# Minibinder design against the Ig-like domain of rat adhesion G protein-coupled receptor F5

Target sequence: PSNETKFTVTPEFIFEGDNVTLECESEFVSSNTSWFYGEKRSDIQNSDKFSIHTSIINNISLVTRLTIFNFTQHDAGLYGCNVTLDIFEYGTVRKLDVT

Starting binder: DEDDYFYLLGADNNPEEYKEFFRKAIDHGQELVKDDEELRKILDEMEKLLDADNYDELKKVAEKFIEKVDEKGIKEEKVLQVVFVLKKLLEQ

Co-folded model of the target and the binder:
């Protein structure tokens, strides 16, 4: 539907060892985005554990994707996407756990 | 789904931060549309309602602003971002 914020997690049910992909979309191509983990909002950067890929779709929207490789119980917790729009910052968070 | 879904700056459940974010949107909008008397007056009314903590009427007037921006065909990205933020505030 037209009014929904697109924040998705794949797979829906996470089993130990899965690669988990989170996707966050902004309607504004000029957005700056970042990913964070935990209550202290520690910035996530590319590493052997995390892959971040950001692209612009049809010059209309910006999509940023976080892949968490080999997800285990030690990776469980709060993950979030921060979006900066001109003078506004907002975000979407998701609590992840192993099924 | 509700356990997995929070917005950091616009989704904080703190009433004082909600009011502050609403005010930030109104103030920014007022600067952006200062040359459009109709839109400016709508935002001014929103500011009065926010100061009075009259959220029932504030939400109605905010919807009026959103509709009017669309009716006028305004495509300035910064104005559309204010509209987006107001829509998110109304969802709270």

All structures and outcomes here were predicted by a model, and none has been tested experimentally.

## The binder's N-terminal loop and fourth helix

The first candidate changed the binder's tyrosine 7 to phenylalanine, leucine 9 to phenylalanine, lysine 88 to glutamate and glutamate 91 to lysine. It came out about level with the starting binder in the prediction. The pose shifted, and both phenylalanines formed backbone hydrogen bonds with target Gly91, while binder Asp4 left target Arg94 and approached the like-charged Glu89. Gains and losses may have cancelled, and the starting binder remained the working design.

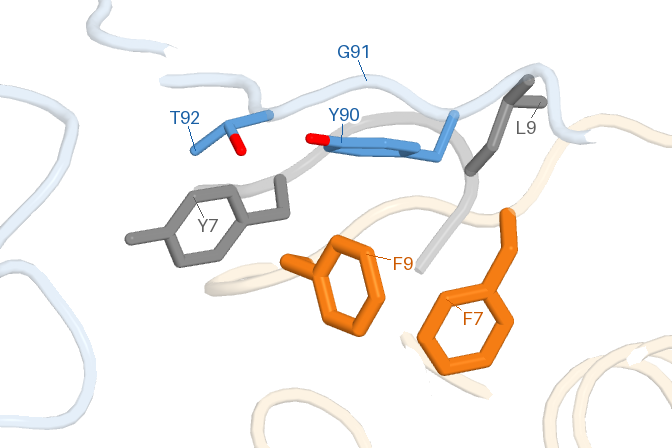
Tyrosine 7 and leucine 9 to phenylalanine near target Tyr90, Gly91 and Thr92, with old side chains gray, new ones orange and target residues blue. In every panel, a dashed line is a polar contact in that particular model; the text counts only contacts that most of the models share.

Next came aspartate 4 to glutamine, valine 85 to tryptophan, lysine 88 to tyrosine and glutamate 91 to asparagine. The modelled interaction got weaker, and the binder could not be placed reliably. Binder Asp4 had rested against target Arg94, and Val85 against target Phe88. Losing a complementary charge or crowding that aromatic ring could each have contributed.

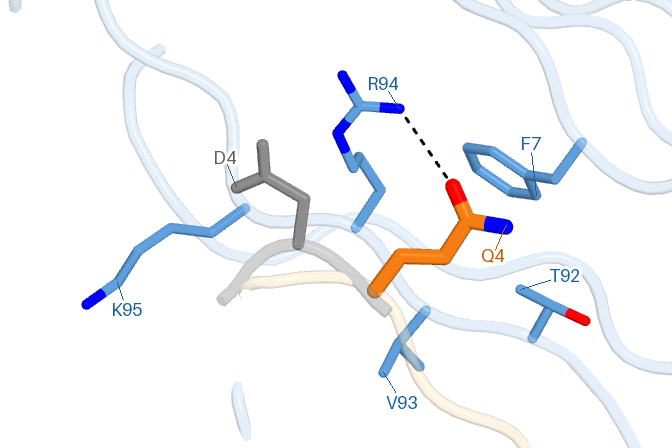
Aspartate 4 to glutamine beside target Thr92, Val93, Arg94 and Lys95.

A candidate combining aspartate 3 to glutamate, aspartate 4 to glutamate, glutamate 77 to lysine and phenylalanine 84 to lysine underperformed badly in silico. Its position on the target was uncertain. In the fourth helix, Phe84 had covered target Phe28, Leu85 and Tyr90, a greasy patch probably ill suited to lysine. Binder Glu77 had accepted a hydrogen bond from target Ser30, which lysine cannot do.

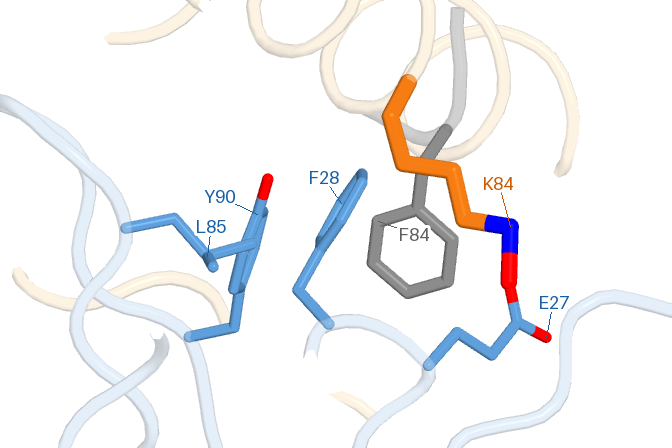
Phenylalanine 84 to lysine among target Glu27, Phe28, Leu85 and Tyr90.

With phenylalanine 6 to tyrosine, lysine 24 to tyrosine, leucine 80 to methionine and glutamate 91 to aspartate, the binder was less likely to bind, by the model. No dependable pose emerged. Of the replaced residues, only Lys24 in the first helix had been well engaged, lying against target Ile87 and hydrogen bonding to its backbone. Tyrosine may have been too rigid to do the same.

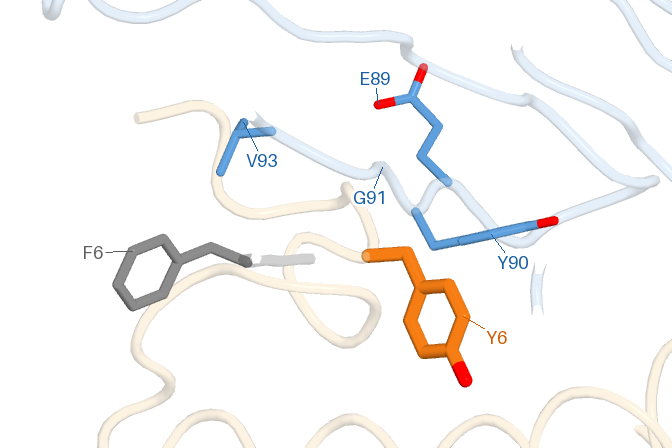
Phenylalanine 6 to tyrosine, overlaid on the earlier pose near target Glu89, Tyr90, Gly91 and Val93.

Swapping leucine 9 to asparagine and glutamate 91 to glutamine left the modelled interaction essentially unchanged. The binder moved, with position 9 trading target Glu89 and Tyr90 for Thr92, and binder Asp4 losing target Arg94. The loop apparently had more than one comparable way to sit. Neither swap was kept at this point.

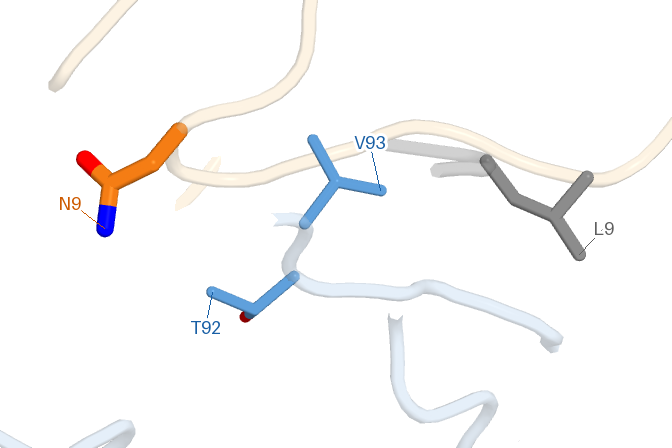
Leucine 9 to asparagine near target Thr92 and Val93, with the old binder overlaid on the new pose.

Another candidate carried tyrosine 5 to isoleucine, tyrosine 7 to glutamate, glutamine 81 to arginine and phenylalanine 84 to isoleucine. It came out far behind in the prediction, without a trustworthy pose. Binder Tyr7 had lain along target Tyr90, Gly91 and Thr92, while Gln81 and Phe84 shared target Phe28 and Leu85. Replacing aromatic rings and adding charges probably disturbed both areas at once.

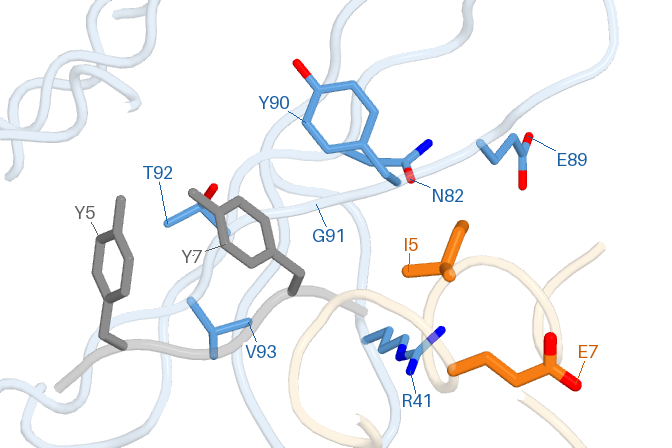
Tyrosine 7 to glutamate and tyrosine 5 to isoleucine, overlaid on the earlier pose beside target Arg41, Asn82 and Glu89 through Val93.

Aspartate 4 to glutamate, paired with leucine 8 to isoleucine, made little difference in silico. The longer acid formed a salt bridge with target Arg94, and binder Lys88 formed another with the target's own Glu4, but binder Phe84 lost target Leu85. Exposed salt bridges often add little because they compete with water, which may explain the tie. The working design stayed the same.

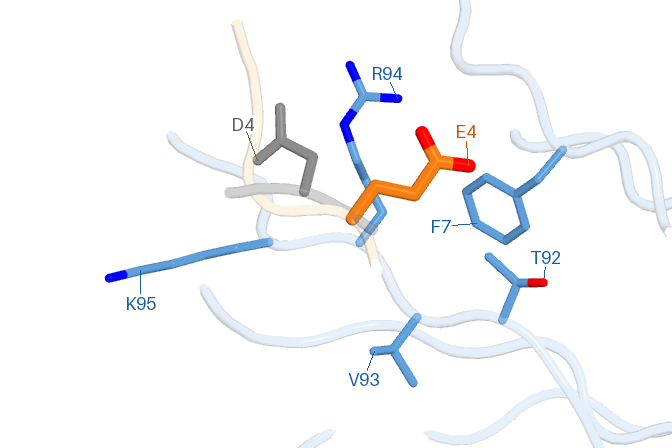
Aspartate 4 to glutamate near target Thr92, Val93, Arg94 and Lys95.

## The loop and the binder's first helix

Changing tyrosine 5 to phenylalanine and alanine 25 to lysine made the modelled interaction weaker. The model could not settle on a placement. Binder Tyr5 had only grazed the target, whereas Ala25 sat against target Phe88, so a long, charged side chain beside that ring was the likelier cause.

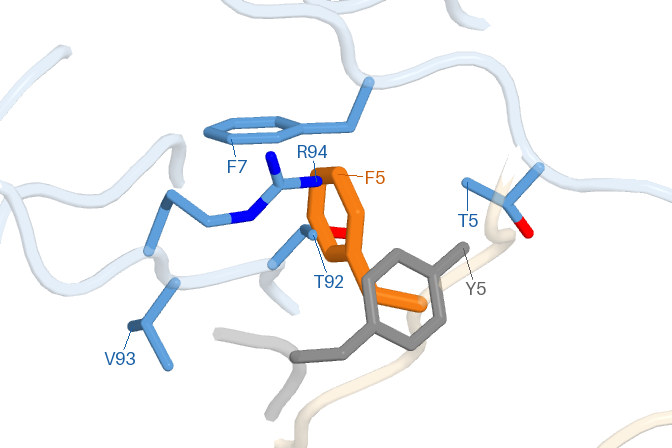
Tyrosine 5 to phenylalanine, overlaid on the earlier pose near target Thr5, Thr92, Val93 and Arg94.

The next swaps were leucine 8 to isoleucine, leucine 9 to asparagine, histidine 28 to arginine and aspartate 53 to glutamate. This candidate came out ahead in the prediction and became the working design, with all four carried forward. Binder His28 had hydrogen bonded to target Asp86; arginine made a salt bridge there while still lying against Ile87 and Phe88. In the binder's loop, Asn9 paired its backbone with target Glu89, and Tyr7 gained a hydrogen bond to target Asn82. Glu53 stayed clear of the target. Arginine's charged tip and nonpolar stem plausibly suited the site, though its contribution was not isolated.

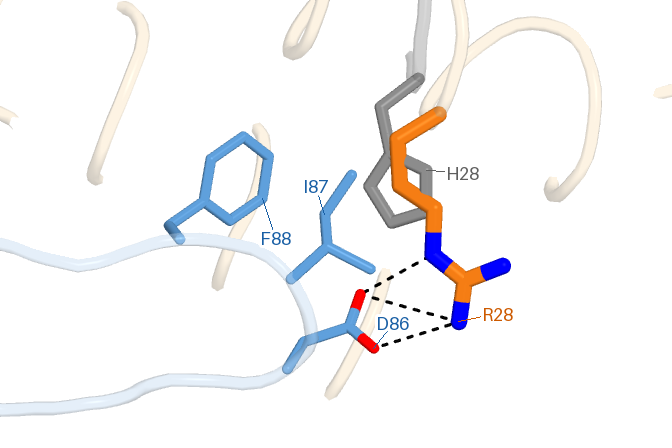
Histidine 28 to arginine against target Asp86, Ile87 and Phe88.

## The periphery and the target's aromatic surface

A version with glutamate 2 to glutamine and aspartate 51 to asparagine underperformed the working design in silico. Neither original residue had touched the target consistently, and binder Gln2 merely brushed target Arg94. Both swaps removed a negative charge, but the contacts did not explain the result.

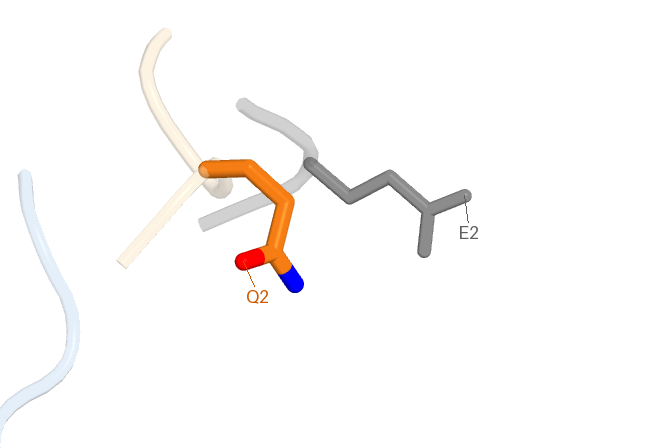
Glutamate 2 to glutamine, with no target residue close enough to draw.

Phenylalanine 6 to asparagine, arginine 28 to tyrosine, glutamine 81 to glutamate and phenylalanine 84 to arginine together made the binder much less likely to bind, by the model. Its docking was unreliable. Binder Phe6 and Phe84 had both leaned on target Tyr90, and Gln81 had packed against target Phe28 and Leu85 while hydrogen bonding to Ser30. Polar and charged replacements probably covered this surface poorly.

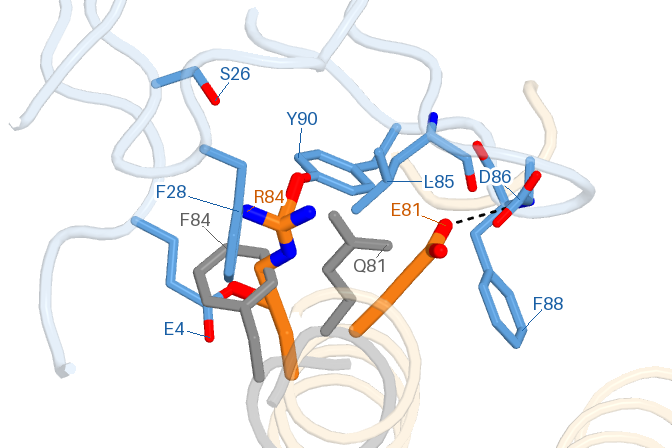
Phenylalanine 84 to arginine and glutamine 81 to glutamate near target Phe28, Leu85, Phe88 and Tyr90.

After phenylalanine 6 to tyrosine and tyrosine 7 to arginine, the modelled interaction got weaker. Binder Tyr6 still touched target Tyr90, but Arg7 kept only the backbone hydrogen bond to target Gly91. Gone were Tyr7's hydrogen bond to target Asn82 and its broad packing over Phe36, Arg41 and the strand from Tyr90 to Val93. Binder Asp4 and Tyr5 also lost their holds on target Arg94 and Val93. The ring had likely anchored the loop, and nearby target Arg41 may have repelled arginine.

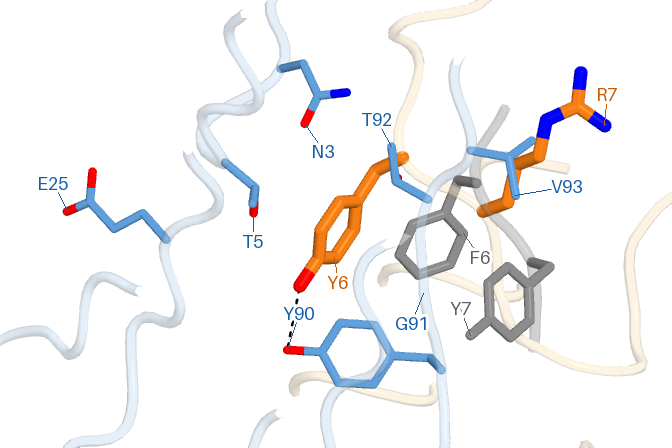
Tyrosine 7 to arginine and phenylalanine 6 to tyrosine near target Thr5 and Tyr90 through Val93.

A candidate with tyrosine 5 to glutamate, asparagine 9 to tyrosine, alanine 25 to valine and arginine 28 to tyrosine performed about as well as the working design in silico. Binder positions 5 and 9 kept their backbone hydrogen bonds to target Val93 and Glu89, bonds that need no particular side chain. Binder Tyr28 hydrogen bonded to target Asp86, but positions 25, 28 and 82 all lost target Phe88. Added loop packing on target Glu89 and Thr92 may have compensated. The swaps were not kept.

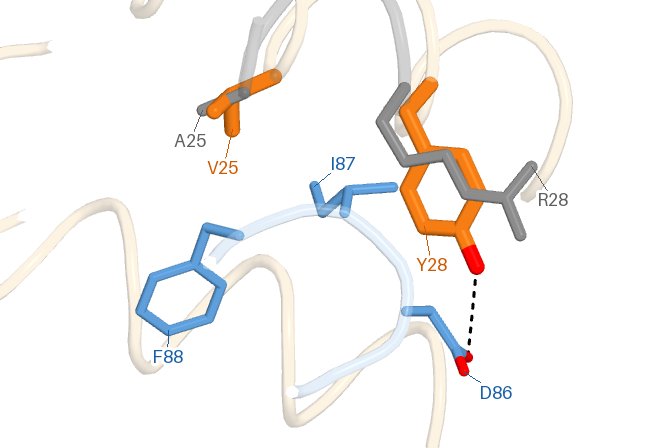
Arginine 28 to tyrosine and alanine 25 to valine beside target Asp86, Ile87 and Phe88.

## The fourth helix's rim and the target's Gly91 strand

Leucine 80 to glutamate and glutamate 91 to glutamine were then tried together. The modelled interaction got much stronger, and both swaps entered the working design. Locally, little happened: binder position 80 eased away from target Phe28, and position 91 still only skimmed target Glu4. The pose shifted, however. Binder Tyr5 left target Val93 to pack against Arg41 and Glu89 and hydrogen bond to Asn82, while binder Asp4 gave up its salt bridge to target Arg94.

Removing an acid near target Glu4 may have eased repulsion, but the same glutamine had brought no gain in an earlier combination. The benefit may instead have come from the reseated loop, though the contacts did not show why it moved.

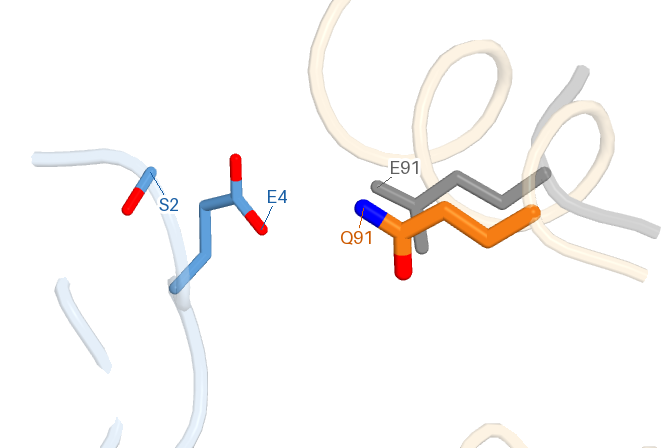
Glutamate 91 to glutamine near target Ser2 and Glu4.

The pairing of asparagine 9 to serine with glutamate 77 to lysine fell far behind in the prediction. Binder position 9 lost its backbone hydrogen bond, by then made with target Val93, and position 77 lost target Ser30. Binder Tyr5 also let go of target Asn82, Glu89 and Tyr90. Since position 9 had tolerated varied side chains in earlier poses, lysine was the more suspect swap.

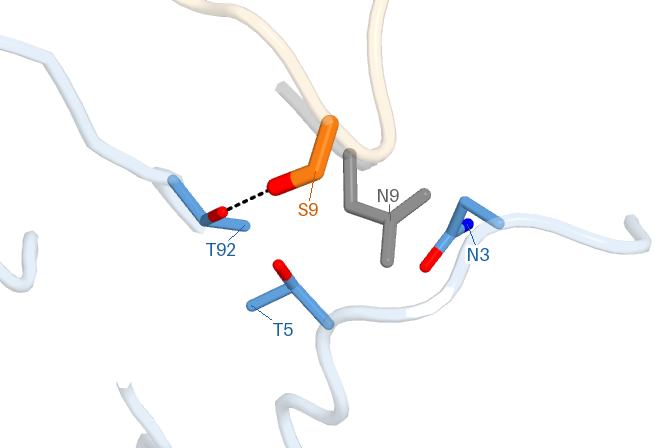
Asparagine 9 to serine near target Asn3, Thr5 and Thr92, with the old binder overlaid on the new pose.

Introducing phenylalanine 6 to tryptophan and alanine 25 to tryptophan left the binder far less likely to bind, by the model. No convincing arrangement was found. Binder Phe6 had paired its backbone with target Gly91, and Ala25 had met target Phe88. Either site may have lacked room for so large a ring.

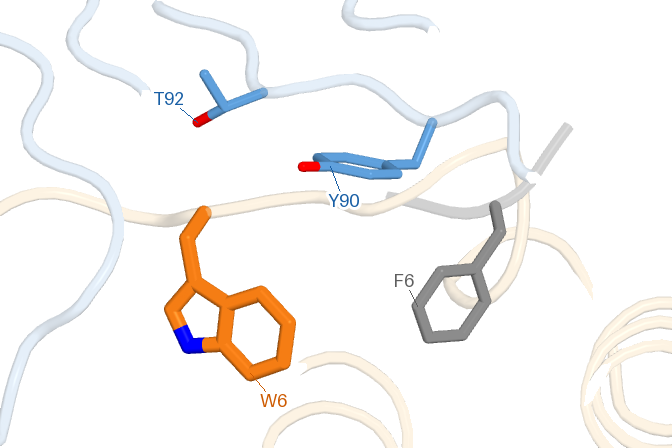
Phenylalanine 6 to tryptophan, overlaid on the earlier pose near target Tyr90 and Thr92.

A further candidate combined asparagine 9 to glutamine, phenylalanine 21 to tryptophan, lysine 24 to valine and lysine 88 to arginine. It underperformed by a wide margin in silico. In a shifted pose, binder position 21 lost target Phe88 and Tyr90, position 24 lost Phe88, and position 88 lost its salt bridge to target Glu4. The binder's Gln9 and Tyr5 also lacked the earlier hydrogen bonds to the target strand. New helix contacts with target Phe28 and Phe88 apparently could not make up for this.

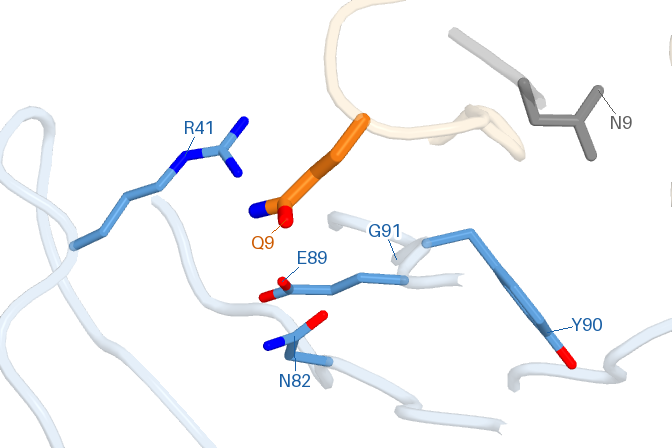
Asparagine 9 to glutamine near target Arg41, Asn82 and Glu89 through Gly91, with the old binder overlaid on the new pose.

## What the predictions favor

The best design carried leucine 8 to isoleucine, leucine 9 to asparagine, histidine 28 to arginine, aspartate 53 to glutamate, leucine 80 to glutamate and glutamate 91 to glutamine. It came out far ahead of the starting binder in the prediction, with a confidently modelled interface.

Final binder: DEDDYFYINGADNNPEEYKEFFRKAIDRGQELVKDDEELRKILDEMEKLLDAENYDELKKVAEKFIEKVDEKGIKEEKVEQVVFVLKKLLQQ

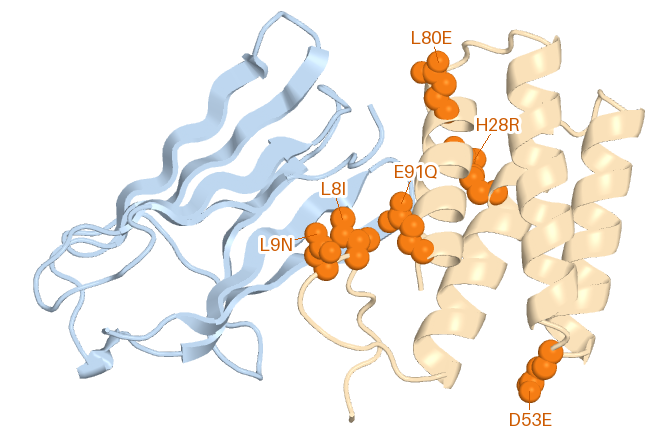
The whole final complex, with the target pale blue, the binder pale orange and side chains that differ from the start as orange spheres.

The predictions favored a binder loop running along the target's strand, with positions 6, 8 and 9 pairing through their backbones with target Gly91 and Val93. They also favored a tyrosine reaching target Arg41 and Asn82, a role that passed from binder Tyr7 to Tyr5.

On the helices, the preferred surface was largely nonpolar. Binder Phe21, Ala25, Val82, Val85 and the stem of Lys24 surrounded target Phe88, while binder Phe84 and Gln81 covered target Phe28 and Leu85. Around these, the model favored matched polar partners: binder Arg28 for target Asp86, Glu77 and Gln81 for target Ser30, and Lys88 for target Glu4. Glu80 and Gln91 were favored as a pair, despite scant direct contact.

Most swaps were tested in groups, so the cautions are provisional. The predictions argued against replacing binder Phe84 or Phe6, putting a charge at position 7 or lysine at 77, and placing long or bulky side chains at 21, 25 or 85, where they would probably crowd target Phe88.